Scientist: The target is a DUF6194 domain-containing protein from Actinomycetes.

Target sequence: MTTQDEIIEFTAALPEVGVLRAGPENGAPEAAWGDVFFFHEPDGDPARRRSMPFATVVVKDYPGFDTDSRLDRPGVFRVNVCVGKELFEELVGHSPAAHAAHAGGVDPAEADRIMAHPLYAAQAWVAVVCPGEATSARLRGLLSAARDRDAARSARRAGRG

Starting binder sequence: MSAYLPGMLVKVEPVPLSSPDEELVAEGAEKLFEVTEGSMTVAVYKNKEGILSFVVTNKEKEERYRALLDVEGVEVDEDHVAEIARRLIRHFA

Folding the sequences together gives this model.
Amino acid sequence: MTTQDEIIEFTAALPEVGVLRAGPENGAPEAAWGDVFFFHEPDGDPARRRSMPFATVVVKDYPGFDTDSRLDRPGVFRVNVCVGKELFEELVGHSPAAHAAHAGGVDPAEADRIMAHPLYAAQAWVAVVCPGEATSARLRGLLSAARDRDAARSARRAGRG
Amino acid sequence: MSAYLPGMLVKVEPVPLSSPDEELVAEGAEKLFEVTEGSMTVAVYKNKEGILSFVVTNKEKEERYRALLDVEGVEVDEDHVAEIARRLIRHFA
Repeated sequence: MTTQDEIIEFTAALPEVGVLRAGPENGAPEAAWGDVFFFHEPDGDPARRRSMPFATVVVKDYPGFDTDSRLDRPGVFRVNVCVGKELFEELVGHSPAAHAAHAGGVDPAEADRIMAHPLYAAQAWVAVVCPGEATSARLRGLLSAARDRDAARSARRAGRG
Repeated sequence: MSAYLPGMLVKVEPVPLSSPDEELVAEGAEKLFEVTEGSMTVAVYKNKEGILSFVVTNKEKEERYRALLDVEGVEVDEDHVAEIARRLIRHFA
């Protein structure tokens, strides 16, 4: 069994990663409290942090918005990772663009399974509810790959300016 | 401080009611469509950097928000984006 803290510790140790744990101390809305966001920070500089995370840990349902994984259960969390088009296709079996035509047959609340994100599959996100023995090693690889993908995107923007 | 919705819409932040959409989105962003349900409207824009901007207006509460979603390198499915917009409506209603 892999804990939230183990995922956070692993991801925070990747190069140039900023971590935001949503809470009242950083002005986050109460609905987001407890969720964790991971960003690429070029040169480790928070002022240069990308505006969008490459991965998150979500610990609760968002009514009207994100409820399919039934995260409002004690100790349940979901790790979400933007893996990009190529990895998404390898993991899920079809492209992000084709996902709507292949949707169904997977329980979004199923634990320890890498799956298309219930809402953001079209944006090449995958999700794992409560990672365990079947997914923990692969998930760490995906977190590293997502960080590296965002670092490459940051470097491309820096070269443009 | 900007608010982040459940990890998937990266950044949601309140914006002034009086600001025209053009000031809230990147210069040259193209309006894709708009969803209206009751007092709620979501206008959706895409810039050339692959960022979708959802401009959410709640006329009843007099609140307005901008949400961002990164779609760089993936095709935009307007039916799916409309579903995201409807979920934003339900969340902020």

All structures and binding changes here come from computed predictions of each variant's interface, not from measurements.

What does M8W+L69V do to the binder in the first trial?

Colleague: Predicted affinity falls sharply. In strand 2, Met8 rests against the target's His117 and Tyr120, while tryptophan keeps only Tyr120. In strand 6, shortening Leu69 to valine gives up Tyr120 and leaves target Gln123 barely within reach. Either loss could matter.

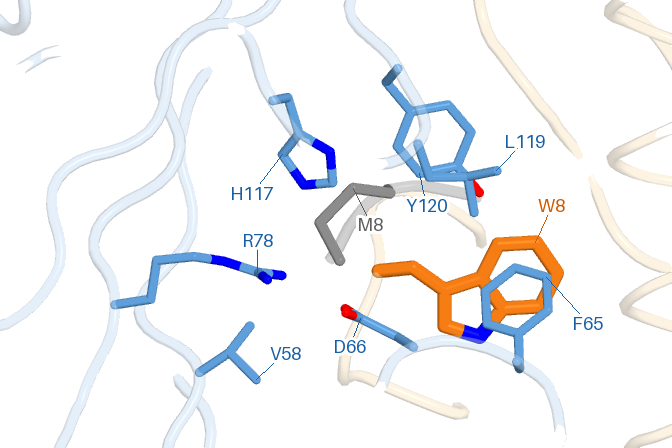
M8W near target His117 and Tyr120, with the old side chain gray, the new one orange and target residues blue. Each close-up shows one of several predicted models, with close polar atoms joined by dashes; the text goes by what most predictions agree on, which may be fewer bonds.

Scientist: What about K11R+V71F+I84S, again on the starting design?

Colleague: The calculation strongly disfavors it and cannot place the binder reliably. Originally, Lys11 grazes target Ser51, Val71 meets Gln123 and Ile84 meets Tyr120. A small, polar serine may sacrifice that last hydrophobic contact, but the mutations cannot be separated.

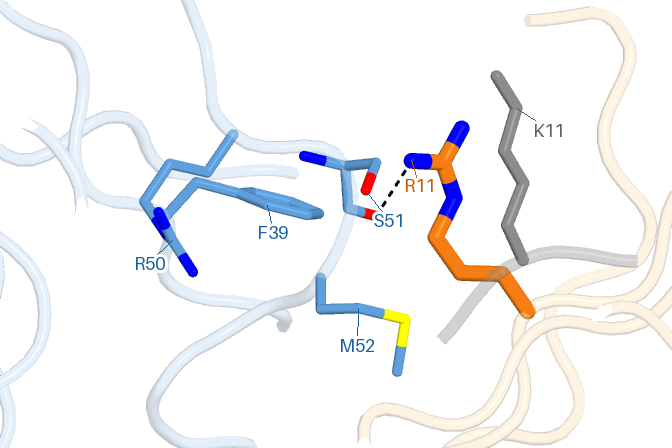
K11R near target Arg50, Ser51 and Met52.

Scientist: And P6Q+D70R?

Colleague: Predicted affinity drops steeply. Binder Asp70 forms a salt bridge with target Arg153, whereas arginine brings positive charge close to the target's Arg50, Arg153 and Arg157, so repulsion is a likely cause. Binder Gln6 keeps proline's contacts with target Tyr62 and Phe65 but loses Asp66.

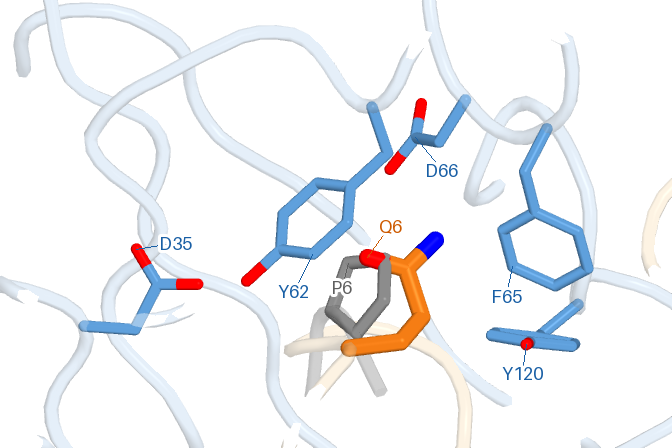
P6Q beside target Tyr62, Phe65 and Asp66.

Scientist: How does M1F+M8Y+R87E fare?

Colleague: It is heavily disfavored by the calculation, with no dependable bound arrangement. Binder Met1 only brushes target Gly27, but Arg87, in helix 1, lies against target Phe65 and Leu119 and hydrogen-bonds to the Phe65 backbone. Glutamate's side chain cannot donate that bond, and a ring replacing Met8 may also fit poorly.

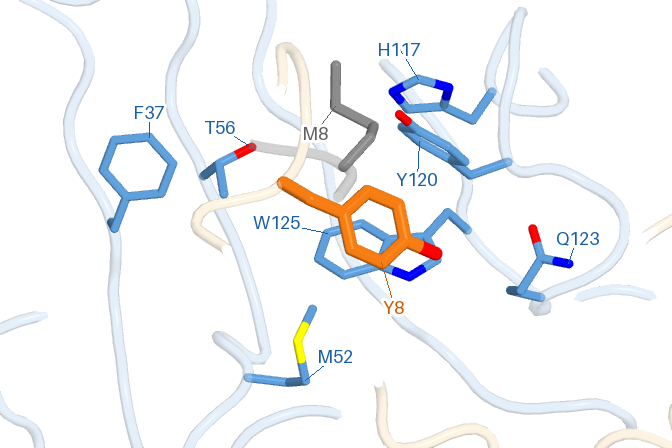
M8Y near target His117, Tyr120 and Trp125.

Scientist: What happens with V10L+L69M+R87M?

Colleague: There is a large fall in predicted affinity. Both methionines keep their predecessors' packing partners, and Leu10 remains marginal. However, the hydrogen bond from position 87 to target Phe65 disappears, and binder Met8, Leu88 and Arg90 lose contacts. Packing alone may be insufficient at 87.

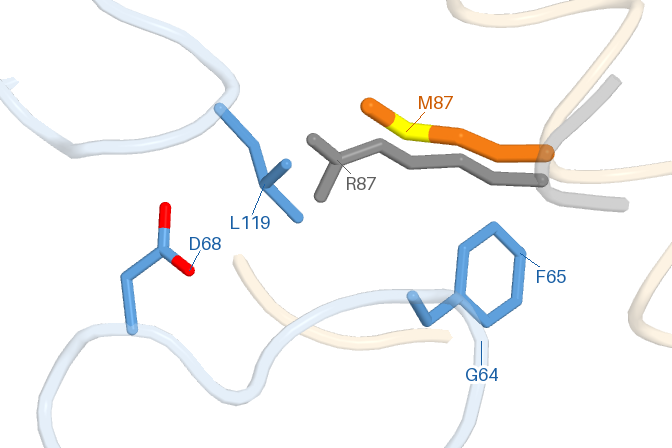
R87M beside target Phe65, Asp68 and Leu119.

Scientist: And G7P+V10I+E49D?

Colleague: Predicted affinity is essentially unchanged, so the starting design remains the current lead. Pro7 settles against target Val58 and Tyr62 and makes a backbone hydrogen bond to Tyr120, while Ile10 meets Ser51 and Met52. Losses may offset this: the shorter Asp49 lacks the salt bridge to target Arg160, and binder Ala3 and Tyr4 shed some packing.

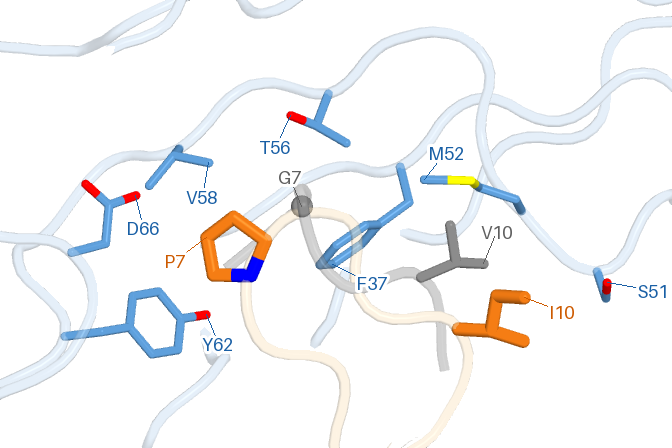
G7P+V10I near target Ser51, Met52, Val58 and Tyr62.

Scientist: What comes of E75G+R87E+R90K?

Colleague: The calculation disfavors it by a wide margin and gives no trustworthy placement. Beforehand, Glu75 hardly reaches the target, while Arg87 and Arg90 hydrogen-bond to its backbone at Phe65 and Gly64. Suspicion again falls on replacing Arg87, though it has not changed alone.

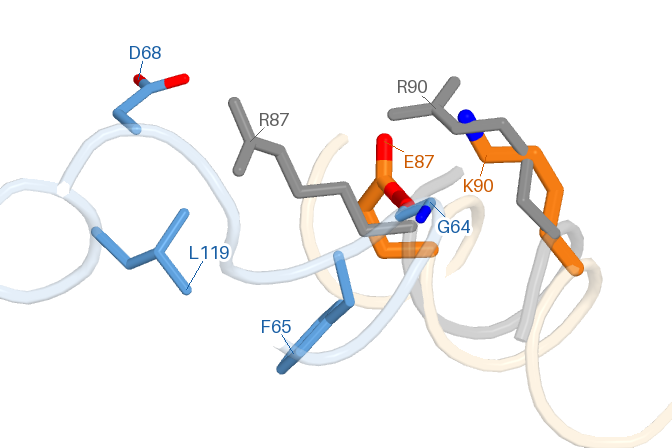
R87E+R90K beside target Gly64, Phe65 and Asp68.

Scientist: What about S2T+P6N+V74Y?

Colleague: Predicted affinity rises, and this becomes the current lead. Where the binder's loop residue Val74 meets only target Gln123, the larger tyrosine also reaches Lys85, Pro96 and Ala124 and hydrogen-bonds to Arg149. Binder Thr2 and Gly73 gain backbone hydrogen bonds to target Gly27 and Lys85. These gains plausibly outweigh looser packing at Asn6 and the lost bond from binder His80 to Gln123.

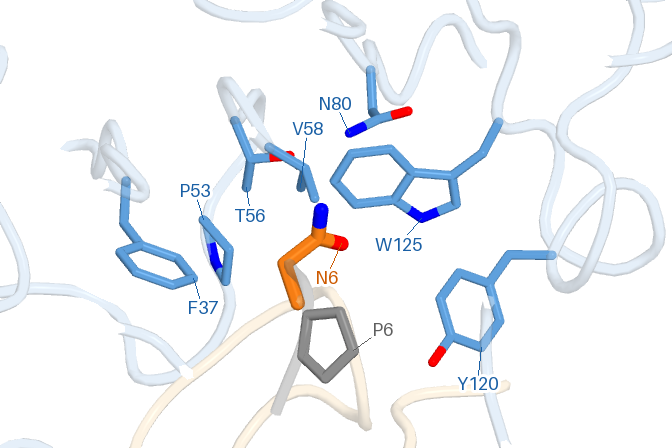
P6N near target Phe37, Val58 and Tyr120.

Scientist: On that lead, what does L5P+N6F+E72W+L88N do?

Colleague: It sends predicted affinity far down. Trp72 touches target Arg153 and Arg157 but cannot replace glutamate's salt bridges to them. Pro5 loses target Phe37, and polar Asn88 barely reaches target Phe65. Phe6 gains packing with Phe37 and a backbone bond to target Tyr62, apparently too little to compensate.

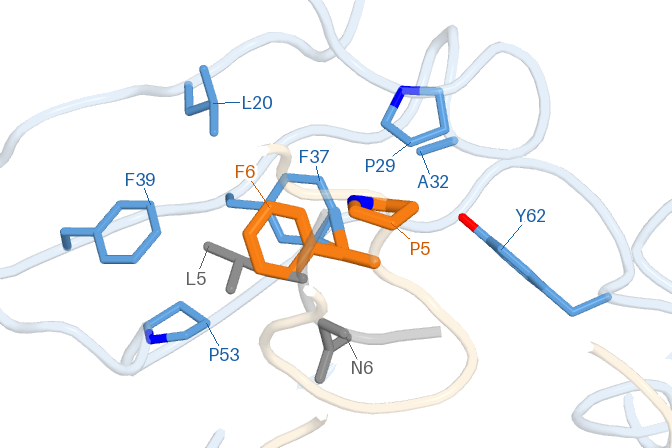
L5P+N6F near target Phe37, Phe39 and Tyr62.

Scientist: And T2S+N6F+G7P+Y74F?

Colleague: The calculation has no real preference, so the current lead stays. Phe74 keeps tyrosine's packing without the bond to target Arg149, hinting that the ring matters more than the hydroxyl. Compensation is possible, though: Pro7 adds a backbone bond to target Tyr120, even as Ser2 loses target Gly27. Phe6 makes only glancing contact.

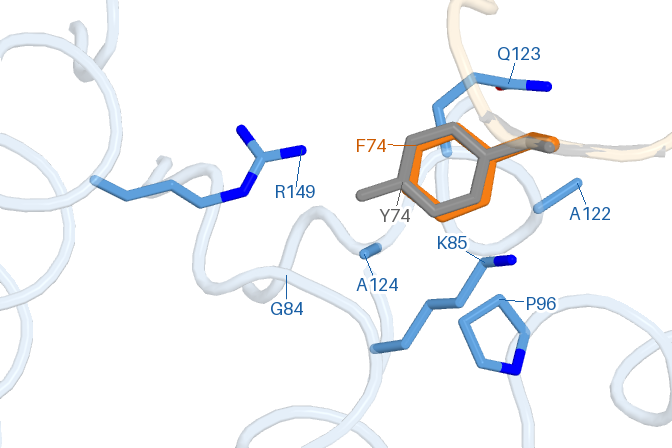
Y74F among target Lys85, Pro96, Gln123 and Arg149.

Scientist: How does L5F+L9A turn out?

Colleague: It is favored by the calculation, and both mutations carry forward. In strand 1, Phe5 trades leucine's contact with target Phe37 for Pro29, Tyr62 and Phe65, rings that should suit an aromatic partner. Position 9 switches from target Phe65 to Met52, and binder Tyr4 gains hydrogen bonds to target Arg49 and the Ser51 backbone. The benefit may come from this whole rearrangement.

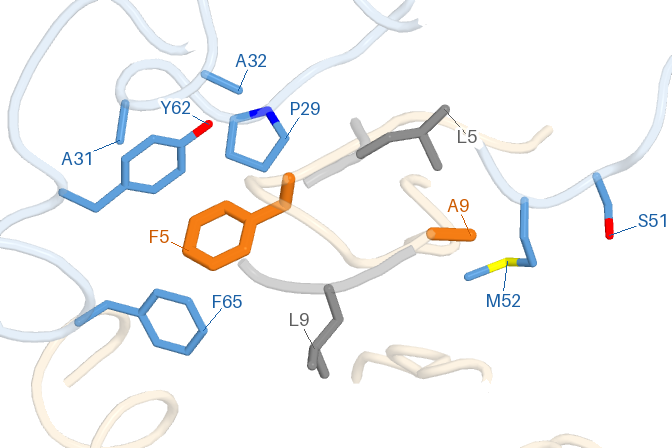
L5F+L9A near target Pro29, Met52, Tyr62 and Phe65.

Scientist: What about T2I+V35I?

Colleague: Predicted affinity holds about level, and neither is kept. Position 2 only skims target Asn26 with either side chain, and position 35 makes no consistent target contact, which fits the lack of effect.

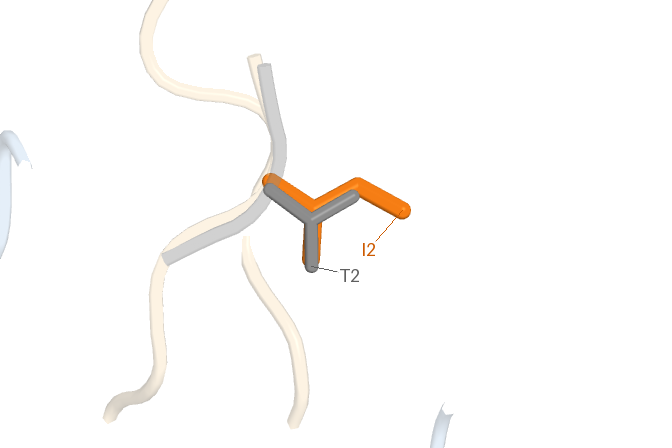
T2I, with no target residue close enough to be drawn.

Scientist: And A3L+E49I+L68R+D70A?

Colleague: That is strongly disfavored by the calculation, which leaves the binder's position uncertain. In the current lead, Ala3 rests on target Ala28, while Glu49 and Leu68 make only faint contact. Ala70 cannot keep the salt bridge to target Arg153, and removing acids while adding arginine probably suits this basic patch poorly.

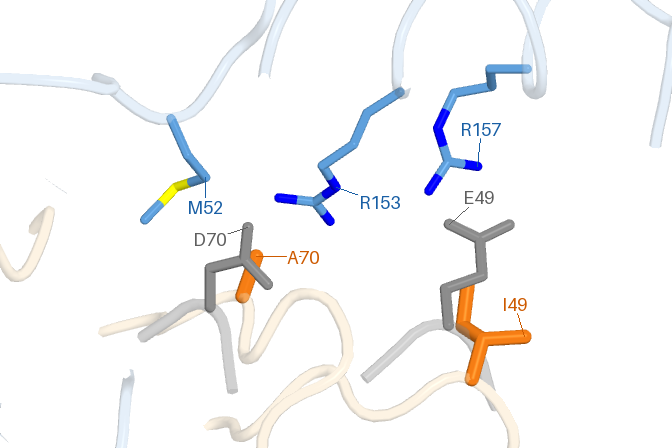
E49I+D70A laid onto the earlier design's pose, near target Met52, Arg153 and Arg157.

Scientist: What does Y4L+G7K give?

Colleague: Predicted affinity falls. Tyr4 nestles among target Leu20, Phe37, Phe39, Ser51 and Pro53, whereas leucine merely grazes the phenylalanines and loses tyrosine's hydrogen bonds. Lys7 reaches target Val58, Lys60, Tyr62 and Asp66, but the binder shifts, and its Phe5 and Asn6 come away from target Phe65. Either mutation could drive that shift.

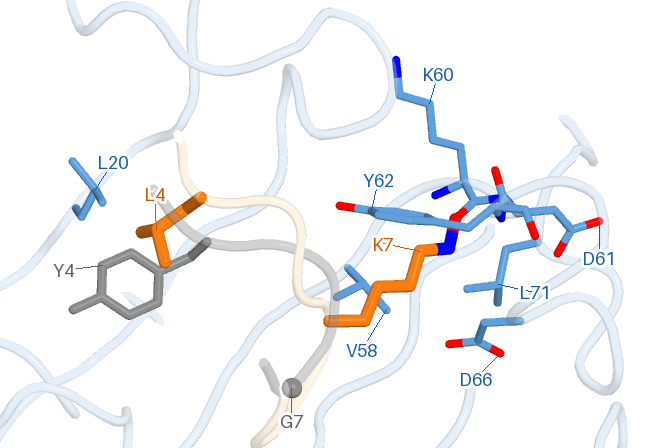
Y4L+G7K near target Leu20, Val58, Lys60 and Tyr62.

Scientist: And G7I+V10I+E60R+A67L?

Colleague: The calculation favors it, making it the current lead. Ile7 exchanges glycine's backbone bond to target Tyr120 for hydrophobic packing against Tyr120 and Trp125. Ile10 reaches target Pro29, and binder Met8 and Ile84 gain contact with target Phe65, although Ala9 and Phe92 lose packing. Positions 60 and 67 make no steady contact before or after, so the new isoleucines are the likelier contributors.

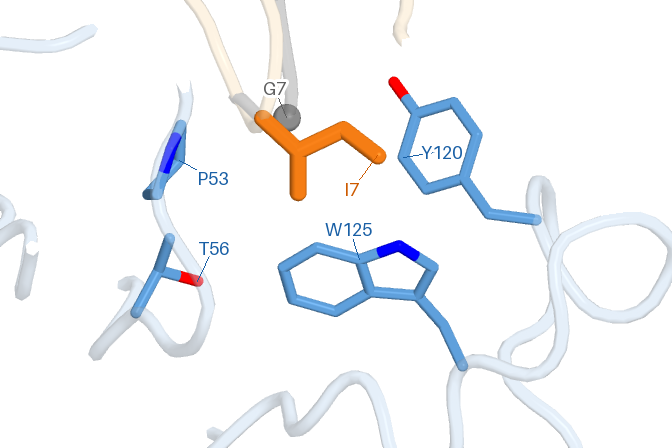
G7I beside target Tyr120 and Trp125.

Scientist: Which design is best overall?

Colleague: This last one, carrying S2T+L5F+P6N+G7I+L9A+V10I+E60R+A67L+V74Y. Its predicted affinity is far above the starting design's, and its interface is modelled with confidence.

Final binder sequence: MTAYFNIMAIKVEPVPLSSPDEELVAEGAEKLFEVTEGSMTVAVYKNKEGILSFVVTNKRKEERYRLLLDVEGYEVDEDHVAEIARRLIRHFA

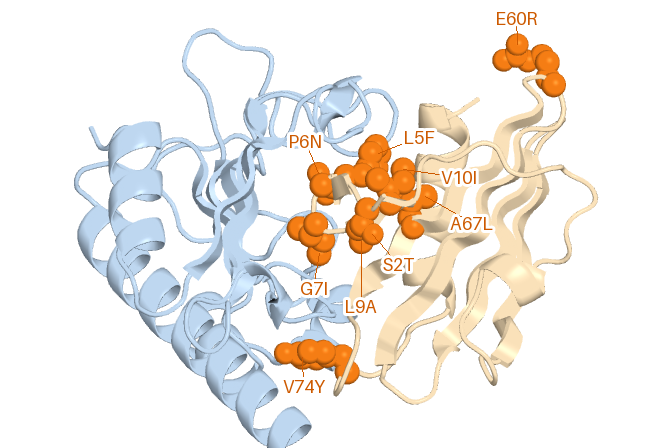
The final complex, with the target pale blue, the binder pale orange and side chains that differ from the start as orange spheres.

Scientist: So what does this target want from a binder?

Colleague: The predictions favor covering its aromatic surface, though each residue's role is inferred from grouped mutations. Aromatics suit binder positions 4 and 5, with Tyr4 against target Phe37 and Phe39, and Phe5 against Tyr62 and Phe65. Hydrophobic side chains at 7, 8, 69, 84 and 88 gather around target Phe65 and Tyr120, while Asn6 ends up hydrogen-bonding to target Asp66 and Tyr120.

They also favor an aromatic ring at 74 beside target Lys85 and Pro96, acids at 70 and 72 facing target Arg153 and Arg157, and arginine at 87, which in the final design bonds to the target's Phe65 backbone and pairs with its Asp68. The combinations to avoid, by these predictions, are those that remove the acids, replace Arg87, put a bulky ring at 8, shrink Tyr4 or Leu69, or make 84 or 88 polar.